Client: The target is an HTH marR-type domain-containing protein from Actinomycetes.

Target sequence: MDDEAIQGSGGQAPPGTFEAELTDALVGIQRLIRRRLRGGLAGPRLRGAEVELLRLVESRPGIGVSEAAKELHLASNSVSTLVNQLVRDAYLIRETDPADRRAARLRLTGAAKKRLADWHRRRADLVGRQLSRLDEADRDALHAALPALRRLAGRLREDIEEPVSAQAGATAAPEAPWTEDTPS

Starting nanobody, numbered sequentially along the chain: QVQLQESGGGLVQAGGSLRLSCAASERIDRLDAMGWFRQGPGKEREFAAAIEPLIGITYYADSVKGRFTISRDNDKNTVYLQMNSLKPDDTAVYYCAADDFGEGGQHWDSDDYDYWGQGTQVTVSS

Consultant: The structures are computed rather than measured, and every verdict on binding is a prediction drawn from the modelled interface.

Client: What does Ile55Thr do in the nanobody's CDR2?

Consultant: It makes a much poorer predicted binder. Ile55 rests against the target's helical residues Ser78, Thr81 and Leu82, whereas the mutant cannot be placed reliably on the target. Threonine is smaller and more polar, so it probably fails to cover that patch.

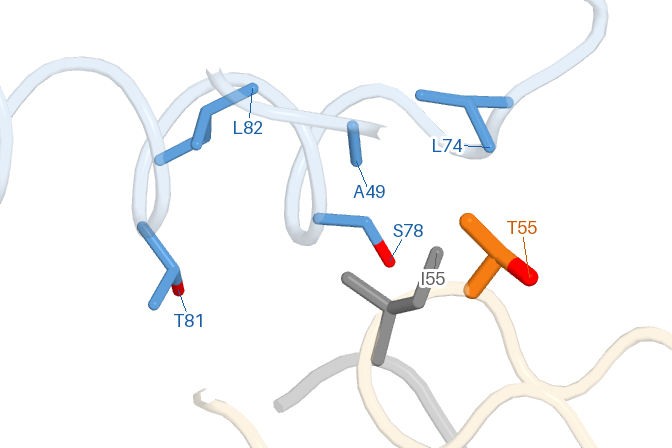
Ile55Thr near target Ser78, Thr81 and Leu82, with the old side chain gray, the new one orange and target residues blue. Throughout, dashed lines are the polar contacts of just the one model drawn; the description keeps to bonds found in a majority of the models.

Client: And Asp109Glu with Asp111Glu, in CDR3?

Consultant: This mutant is a better predicted binder and becomes the current lead. The aspartates form salt bridges with target Arg31 and Arg35, respectively. In the shifted pose, Glu109 only grazes Arg31, while Glu111 takes over that salt bridge and makes a backbone hydrogen bond to Arg35. Longer acids may reach this basic helix more comfortably, though neither substitution can be credited alone.

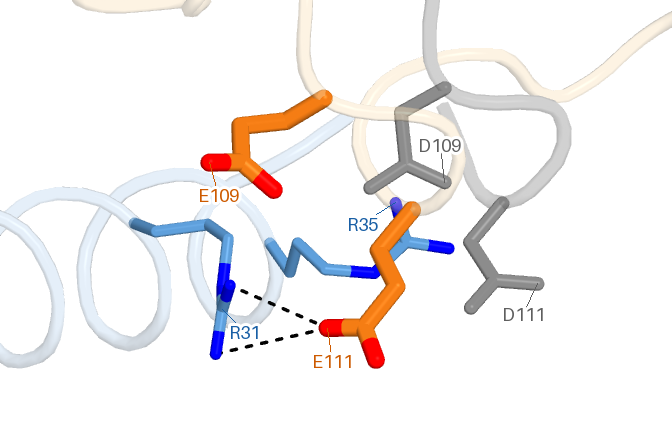
Asp109Glu and Asp111Glu beside target Arg31 and Arg35.

Client: What about Phe101Trp, also in CDR3?

Consultant: Predicted binding is about the same, so the current lead stands. Both rings lie against target Arg34, Arg38 and Trp119. Tryptophan trades Leu37 for Arg45, and the binder's Asp114 loses a salt bridge to target Arg35. The site seems to accept a larger aromatic without rewarding it.

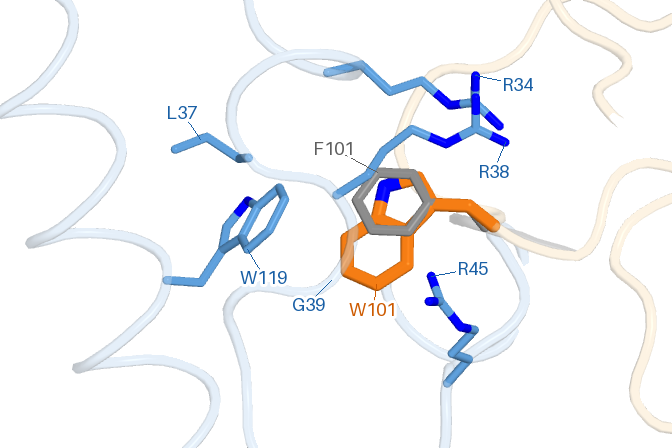
Phe101Trp among target Arg34, Leu37, Arg38, Arg45 and Trp119.

Client: How does Ile55His fare together with Gly102Phe?

Consultant: The result is a far poorer predicted binder, with no dependable pose. Ile55 again gives way to a more polar residue at the target's Leu82 patch. Gly102, whose backbone hydrogen-bonds to target Arg34 and Leu46, acquires a bulky ring. Either change could be responsible.

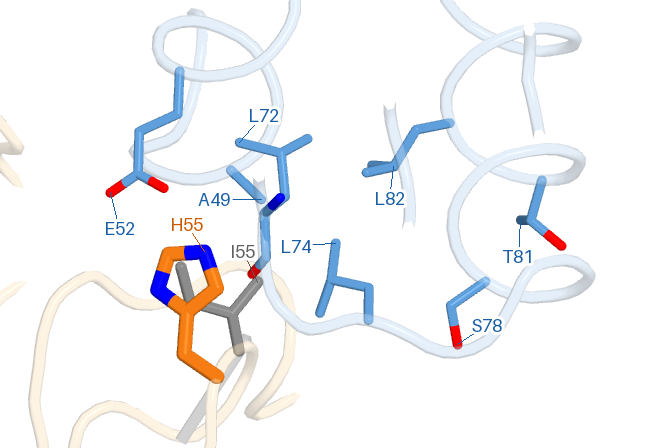
Ile55His near target Leu74, Ser78, Thr81 and Leu82.

Client: In CDR1, what comes of Asp29Ser and Arg30Tyr?

Consultant: They give a poorer predicted binder. Position 29 only brushes target Arg47 before and after. Arg30 has a backbone hydrogen bond to Arg47 and a salt bridge to target Asp89, and tyrosine keeps neither. Those losses may outweigh the relief of removing a positive charge near Arg47, but the substitutions are not separated.

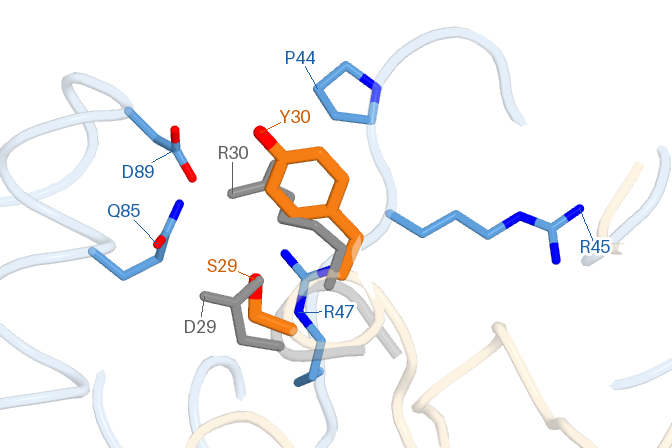
Asp29Ser and Arg30Tyr near target Arg47 and Asp89.

Client: Suppose CDR3 takes Asp99Ile, Asp100Arg and Glu111Trp.

Consultant: That mutant is a much poorer predicted binder, and its position on the target is uncertain. In the current lead, Asp99 pairs with target Arg34 and Arg38, Asp100 with Arg45, and Glu111 with Arg31. Removing these acids while adding a positive charge probably spoils the match to an arginine-rich surface.

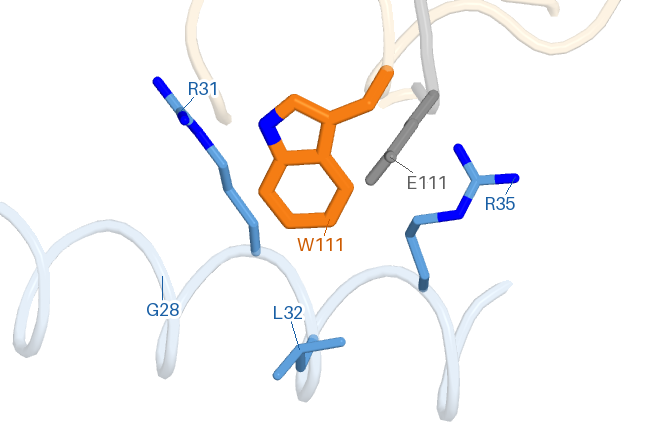
Glu111Trp beside target Arg31 and Arg35.

Client: What happens with Gly105Arg in the same loop?

Consultant: We get a better predicted binder, which takes over as the current lead. Glycine hardly meets target Arg34. With the pose adjusted, arginine lies against target Ala49, Glu52 and Leu74, forms a salt bridge with Glu52 and hydrogen-bonds to the backbone of Leu72. It seems to pay off by reaching an acidic spot on a largely basic face.

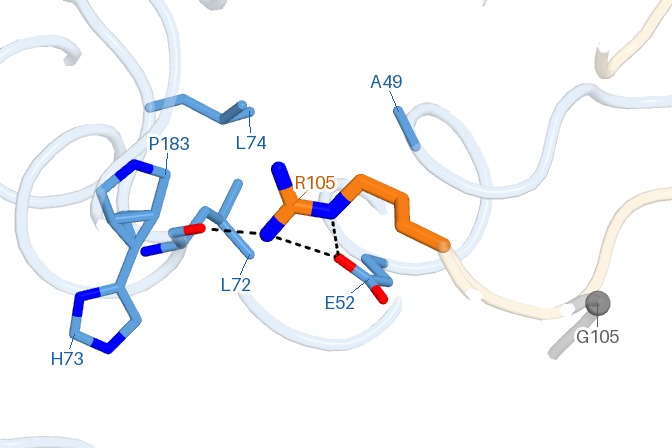
Gly105Arg near target Ala49, Glu52, Leu72 and Leu74, with the old binder laid onto the new pose.

Client: And Asp29Asn plus Leu31Met in CDR1?

Consultant: The pair yields a poorer predicted binder. Local contacts explain little: position 29 keeps its backbone hydrogen bond to target Arg47, and position 31 still just skims that residue. The pose moves, however, and the binder's Arg105 loses target Leu72 and Leu74. That, or the missing negative charge near Arg47, may contribute.

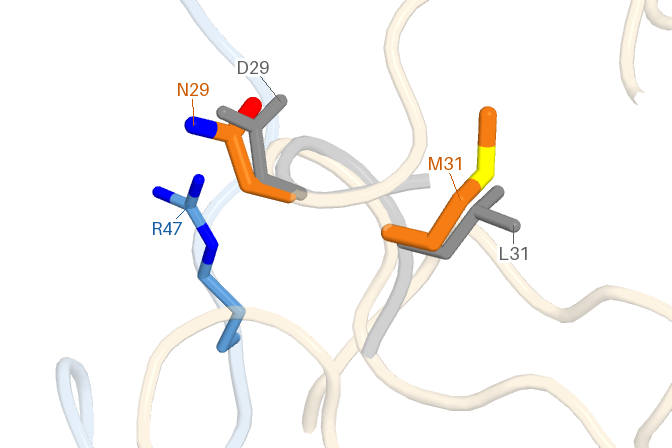
Asp29Asn and Leu31Met beside target Arg47.

Client: What of Asp32Asn, Thr58Arg and Gly104Leu, one in each CDR?

Consultant: Together they make a better predicted binder, now the current lead. Asn32 preserves the aspartate's contacts with target Arg47 and Gly48, and position 58 has no lasting contact either way. Gly104 only grazes target Gly48 and Glu52, whereas Leu104 settles against Gln30 and Arg34. The binder's Ile55 also gains target Leu74, although Asp99 loses its bridge to Arg38. Leucine's added packing is a plausible cause, but it is not isolated.

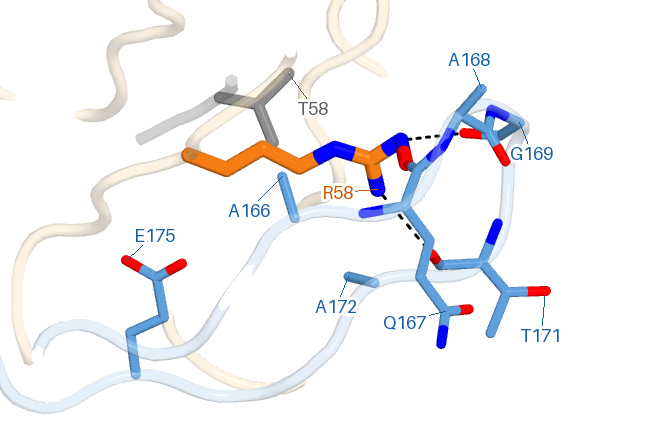
Thr58Arg near target Ala166, Gln167, Thr171 and Glu175.

Client: How does Tyr113Thr, late in CDR3, compare?

Consultant: It is a far poorer predicted binder. Tyr113 makes only glancing contact with target Arg38, and threonine has no steady partner. Yet the binder's Gly102 and Leu104 lose target Arg34, and Glu103 loses its backbone bond to Leu46. I infer that the tyrosine supports the loop's shape.

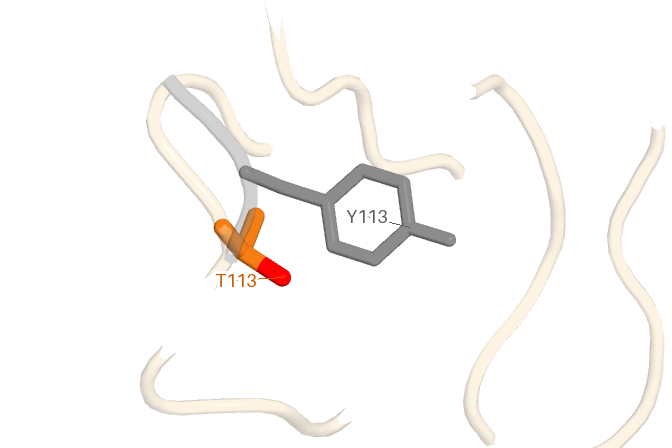
Tyr113Thr, with no target residue close enough to be drawn.

Client: What if Arg30Gly accompanies Phe101Trp?

Consultant: The current lead stays ahead of this poorer predicted binder. Arg30 by now scarcely touches target Arg47, while glycine makes a backbone hydrogen bond to it. Trp101 leaves target Arg34 and reaches Gly39, Leu41 and Arg45, and the binder's Gly102 loses its bond to Arg34. Tryptophan was neutral in an earlier background, which casts some suspicion on Gly30 without settling the matter.

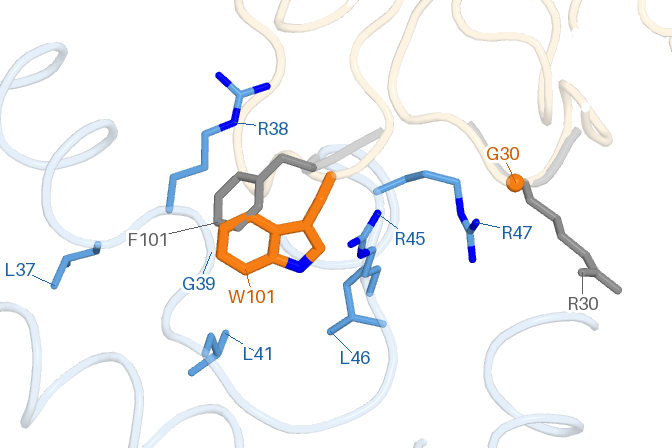
Arg30Gly and Phe101Trp near target Arg38, Leu41, Arg45 and Arg47.

Client: Does Gly56Asn in CDR2 change anything?

Consultant: It is an essentially equal predicted binder and is not kept. Gly56 has no steady target contact, and asparagine merely brushes Pro183 in the target's tail. The binder's Glu111 loses its salt bridge to target Arg35, apparently at little cost.

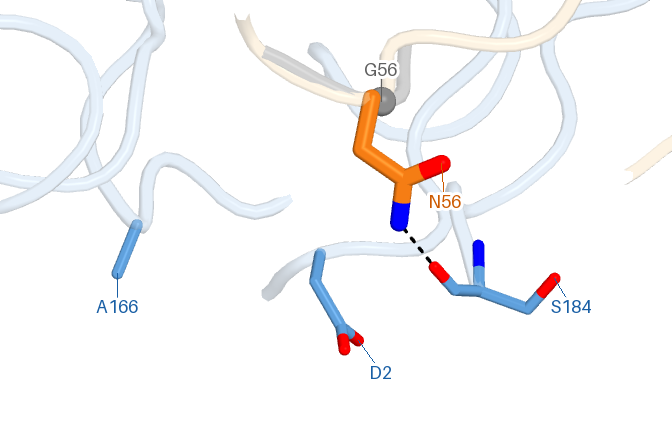
Gly56Asn near target Asp2, Ala166 and Ser184.

Client: And the reversion Arg105Gly?

Consultant: A much poorer predicted binder results. The salt bridge to target Glu52 and the packing on Gly48 and Ala49 vanish, leaving a faint contact with Arg34. The binder's Ile55 also loses target Leu74, and backbone bonds from Gly102 and Glu103 to Arg34 and Leu46 go. This agrees with the earlier gain and suggests that Arg105 anchors the pose.

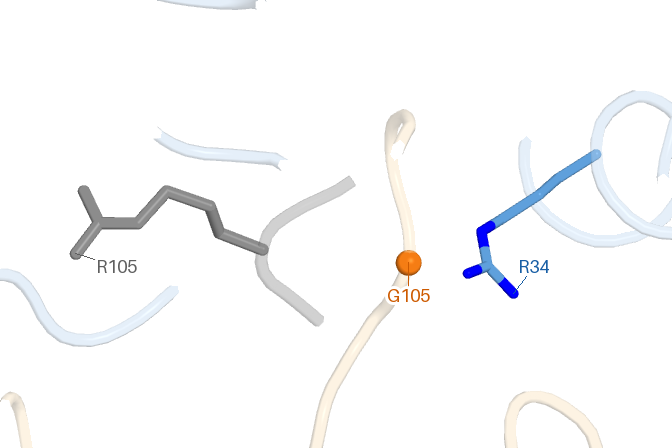
Arg105Gly near target Arg34, with the old binder laid onto the new pose.

Client: What do Tyr59Phe, Glu109Asp and Asp112Gln do together?

Consultant: They produce a far poorer predicted binder. Glu109 and Asp112 both lie against target Arg31 and form salt bridges with it. Asp109 keeps the bridge without the packing, while neutral Gln112 moves to target Arg34. Position 59, in CDR2, has no steady contact with either ring. A weaker hold on Arg31 is one possible cause.

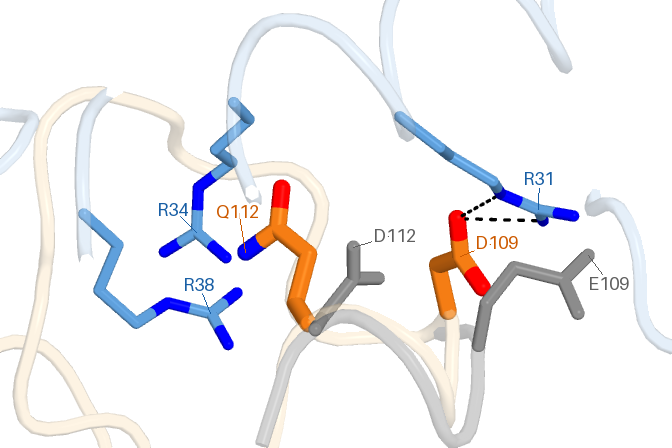
Glu109Asp and Asp112Gln near target Arg31, Arg34 and Arg38.

Client: And just Tyr59Phe with Asp112Gln?

Consultant: This too is a much poorer predicted binder, so the drop does not require Glu109Asp. Gln112 again exchanges target Arg31 for Arg34, and the binder's Ile55, Leu104 and Gln106 lose target Leu74, Arg34 and Gln30, respectively. The lost charge may matter, but so may Tyr59's hydroxyl.

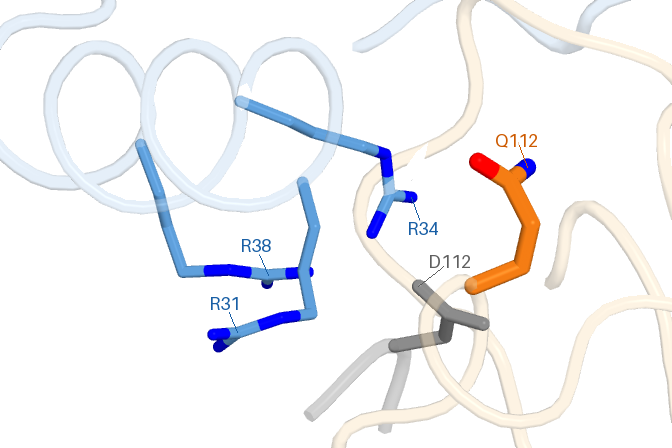
Asp112Gln near target Arg31, Arg34 and Arg38.

Client: What does Tyr59Ile do on its own?

Consultant: It leaves the nanobody a far poorer predicted binder. Isoleucine gains packing on target Trp178, where tyrosine has no steady partner. But the pose shifts, the binder's Glu103 loses target Leu46 and Arg115, and Leu104 loses Gln30. Tyr59 may help hold the binding loops in place, so Asp112Gln cannot take sole blame for the previous mutants.

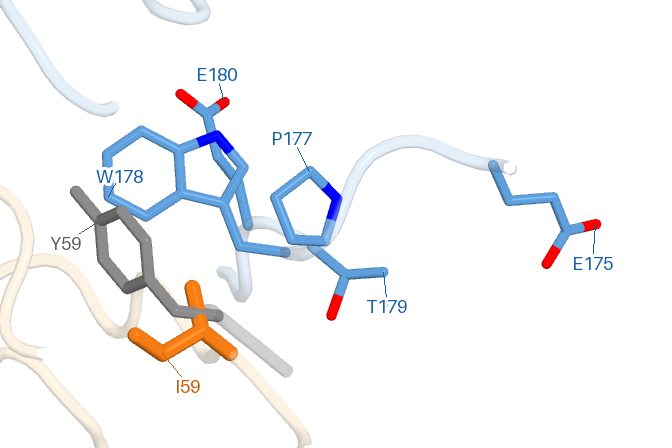
Tyr59Ile near target Glu175, Pro177 and Trp178.

Client: How about Trp108Val in CDR3?

Consultant: As a predicted binder it is roughly level with the current lead, which stays. Tryptophan only skims target Met1 and Arg31, and valine still skims Arg31. The large ring seems dispensable, and Glu111's bridge to target Arg35 again disappears without evident harm.

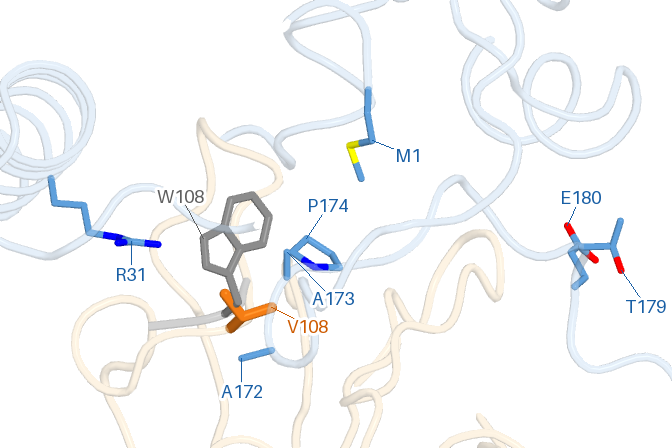
Trp108Val near target Met1, Arg31 and Pro174.

Client: And Tyr59Met combined with Gly102Ser?

Consultant: That is a much poorer predicted binder. Met59 picks up target Trp178, and Ser102 hydrogen-bonds to target Arg34 in place of glycine's backbone bond. As with Tyr59Ile, the binder's Glu103 loses target Leu46 and Arg115. The resemblance hints at the missing tyrosine, though serine may contribute.

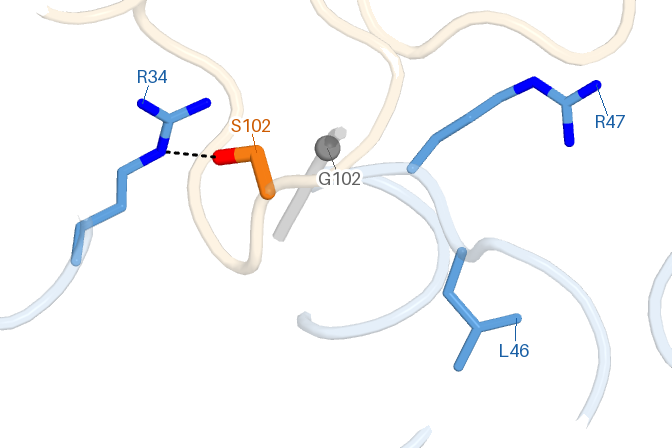
Gly102Ser near target Arg34, Leu46 and Arg47.

Client: Which design comes out best overall?

Consultant: The one carrying Asp32Asn, Thr58Arg, Gly104Leu, Gly105Arg, Asp109Glu and Asp111Glu. It is a far better predicted binder than the starting nanobody, and its interface is modelled with confidence.

Its sequence: QVQLQESGGGLVQAGGSLRLSCAASERIDRLNAMGWFRQGPGKEREFAAAIEPLIGIRYYADSVKGRFTISRDNDKNTVYLQMNSLKPDDTAVYYCAADDFGELRQHWESEDYDYWGQGTQVTVSS

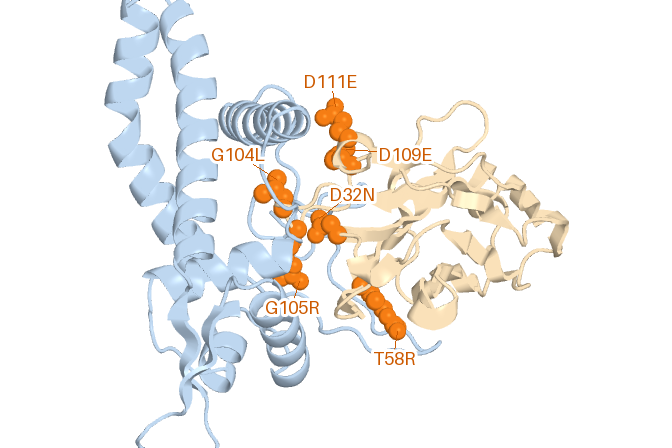
The whole final complex, with the target pale blue, the binder pale orange and side chains that differ from the start as orange spheres.

Client: So what does this target want from a binder?

Consultant: The predictions favor an acidic CDR3 spread across the target's arginines. The binder's Asp99 pairs with Arg34, Asp100 with Arg45, Glu103 with Arg115, Glu109 and Asp112 with Arg31, Glu111 with Arg35, and Asp114 with Arg38, though the Arg35 bridge looks expendable. Within that loop they favor a well-placed positive charge, Arg105, facing target Glu52.

Packing comes from an aromatic at binder position 101 against target Arg34, Arg38 and Trp119, from Leu104 against Gln30 and Arg34, and from hydrophobic Ile55 against Leu74, Ser78, Thr81 and Leu82. CDR1 adds hydrogen bonds at target Arg47 and Gly48.

The predictions disfavor a polar residue at binder position 55, stripping several CDR3 acids, and removing Arg105. Gly102 is safest left alone, although it is only ever changed alongside another residue. Positions 56 and 108 tolerate the substitutions tried, but Tyr59 and Tyr113 are best kept, even though they make little direct contact with the target.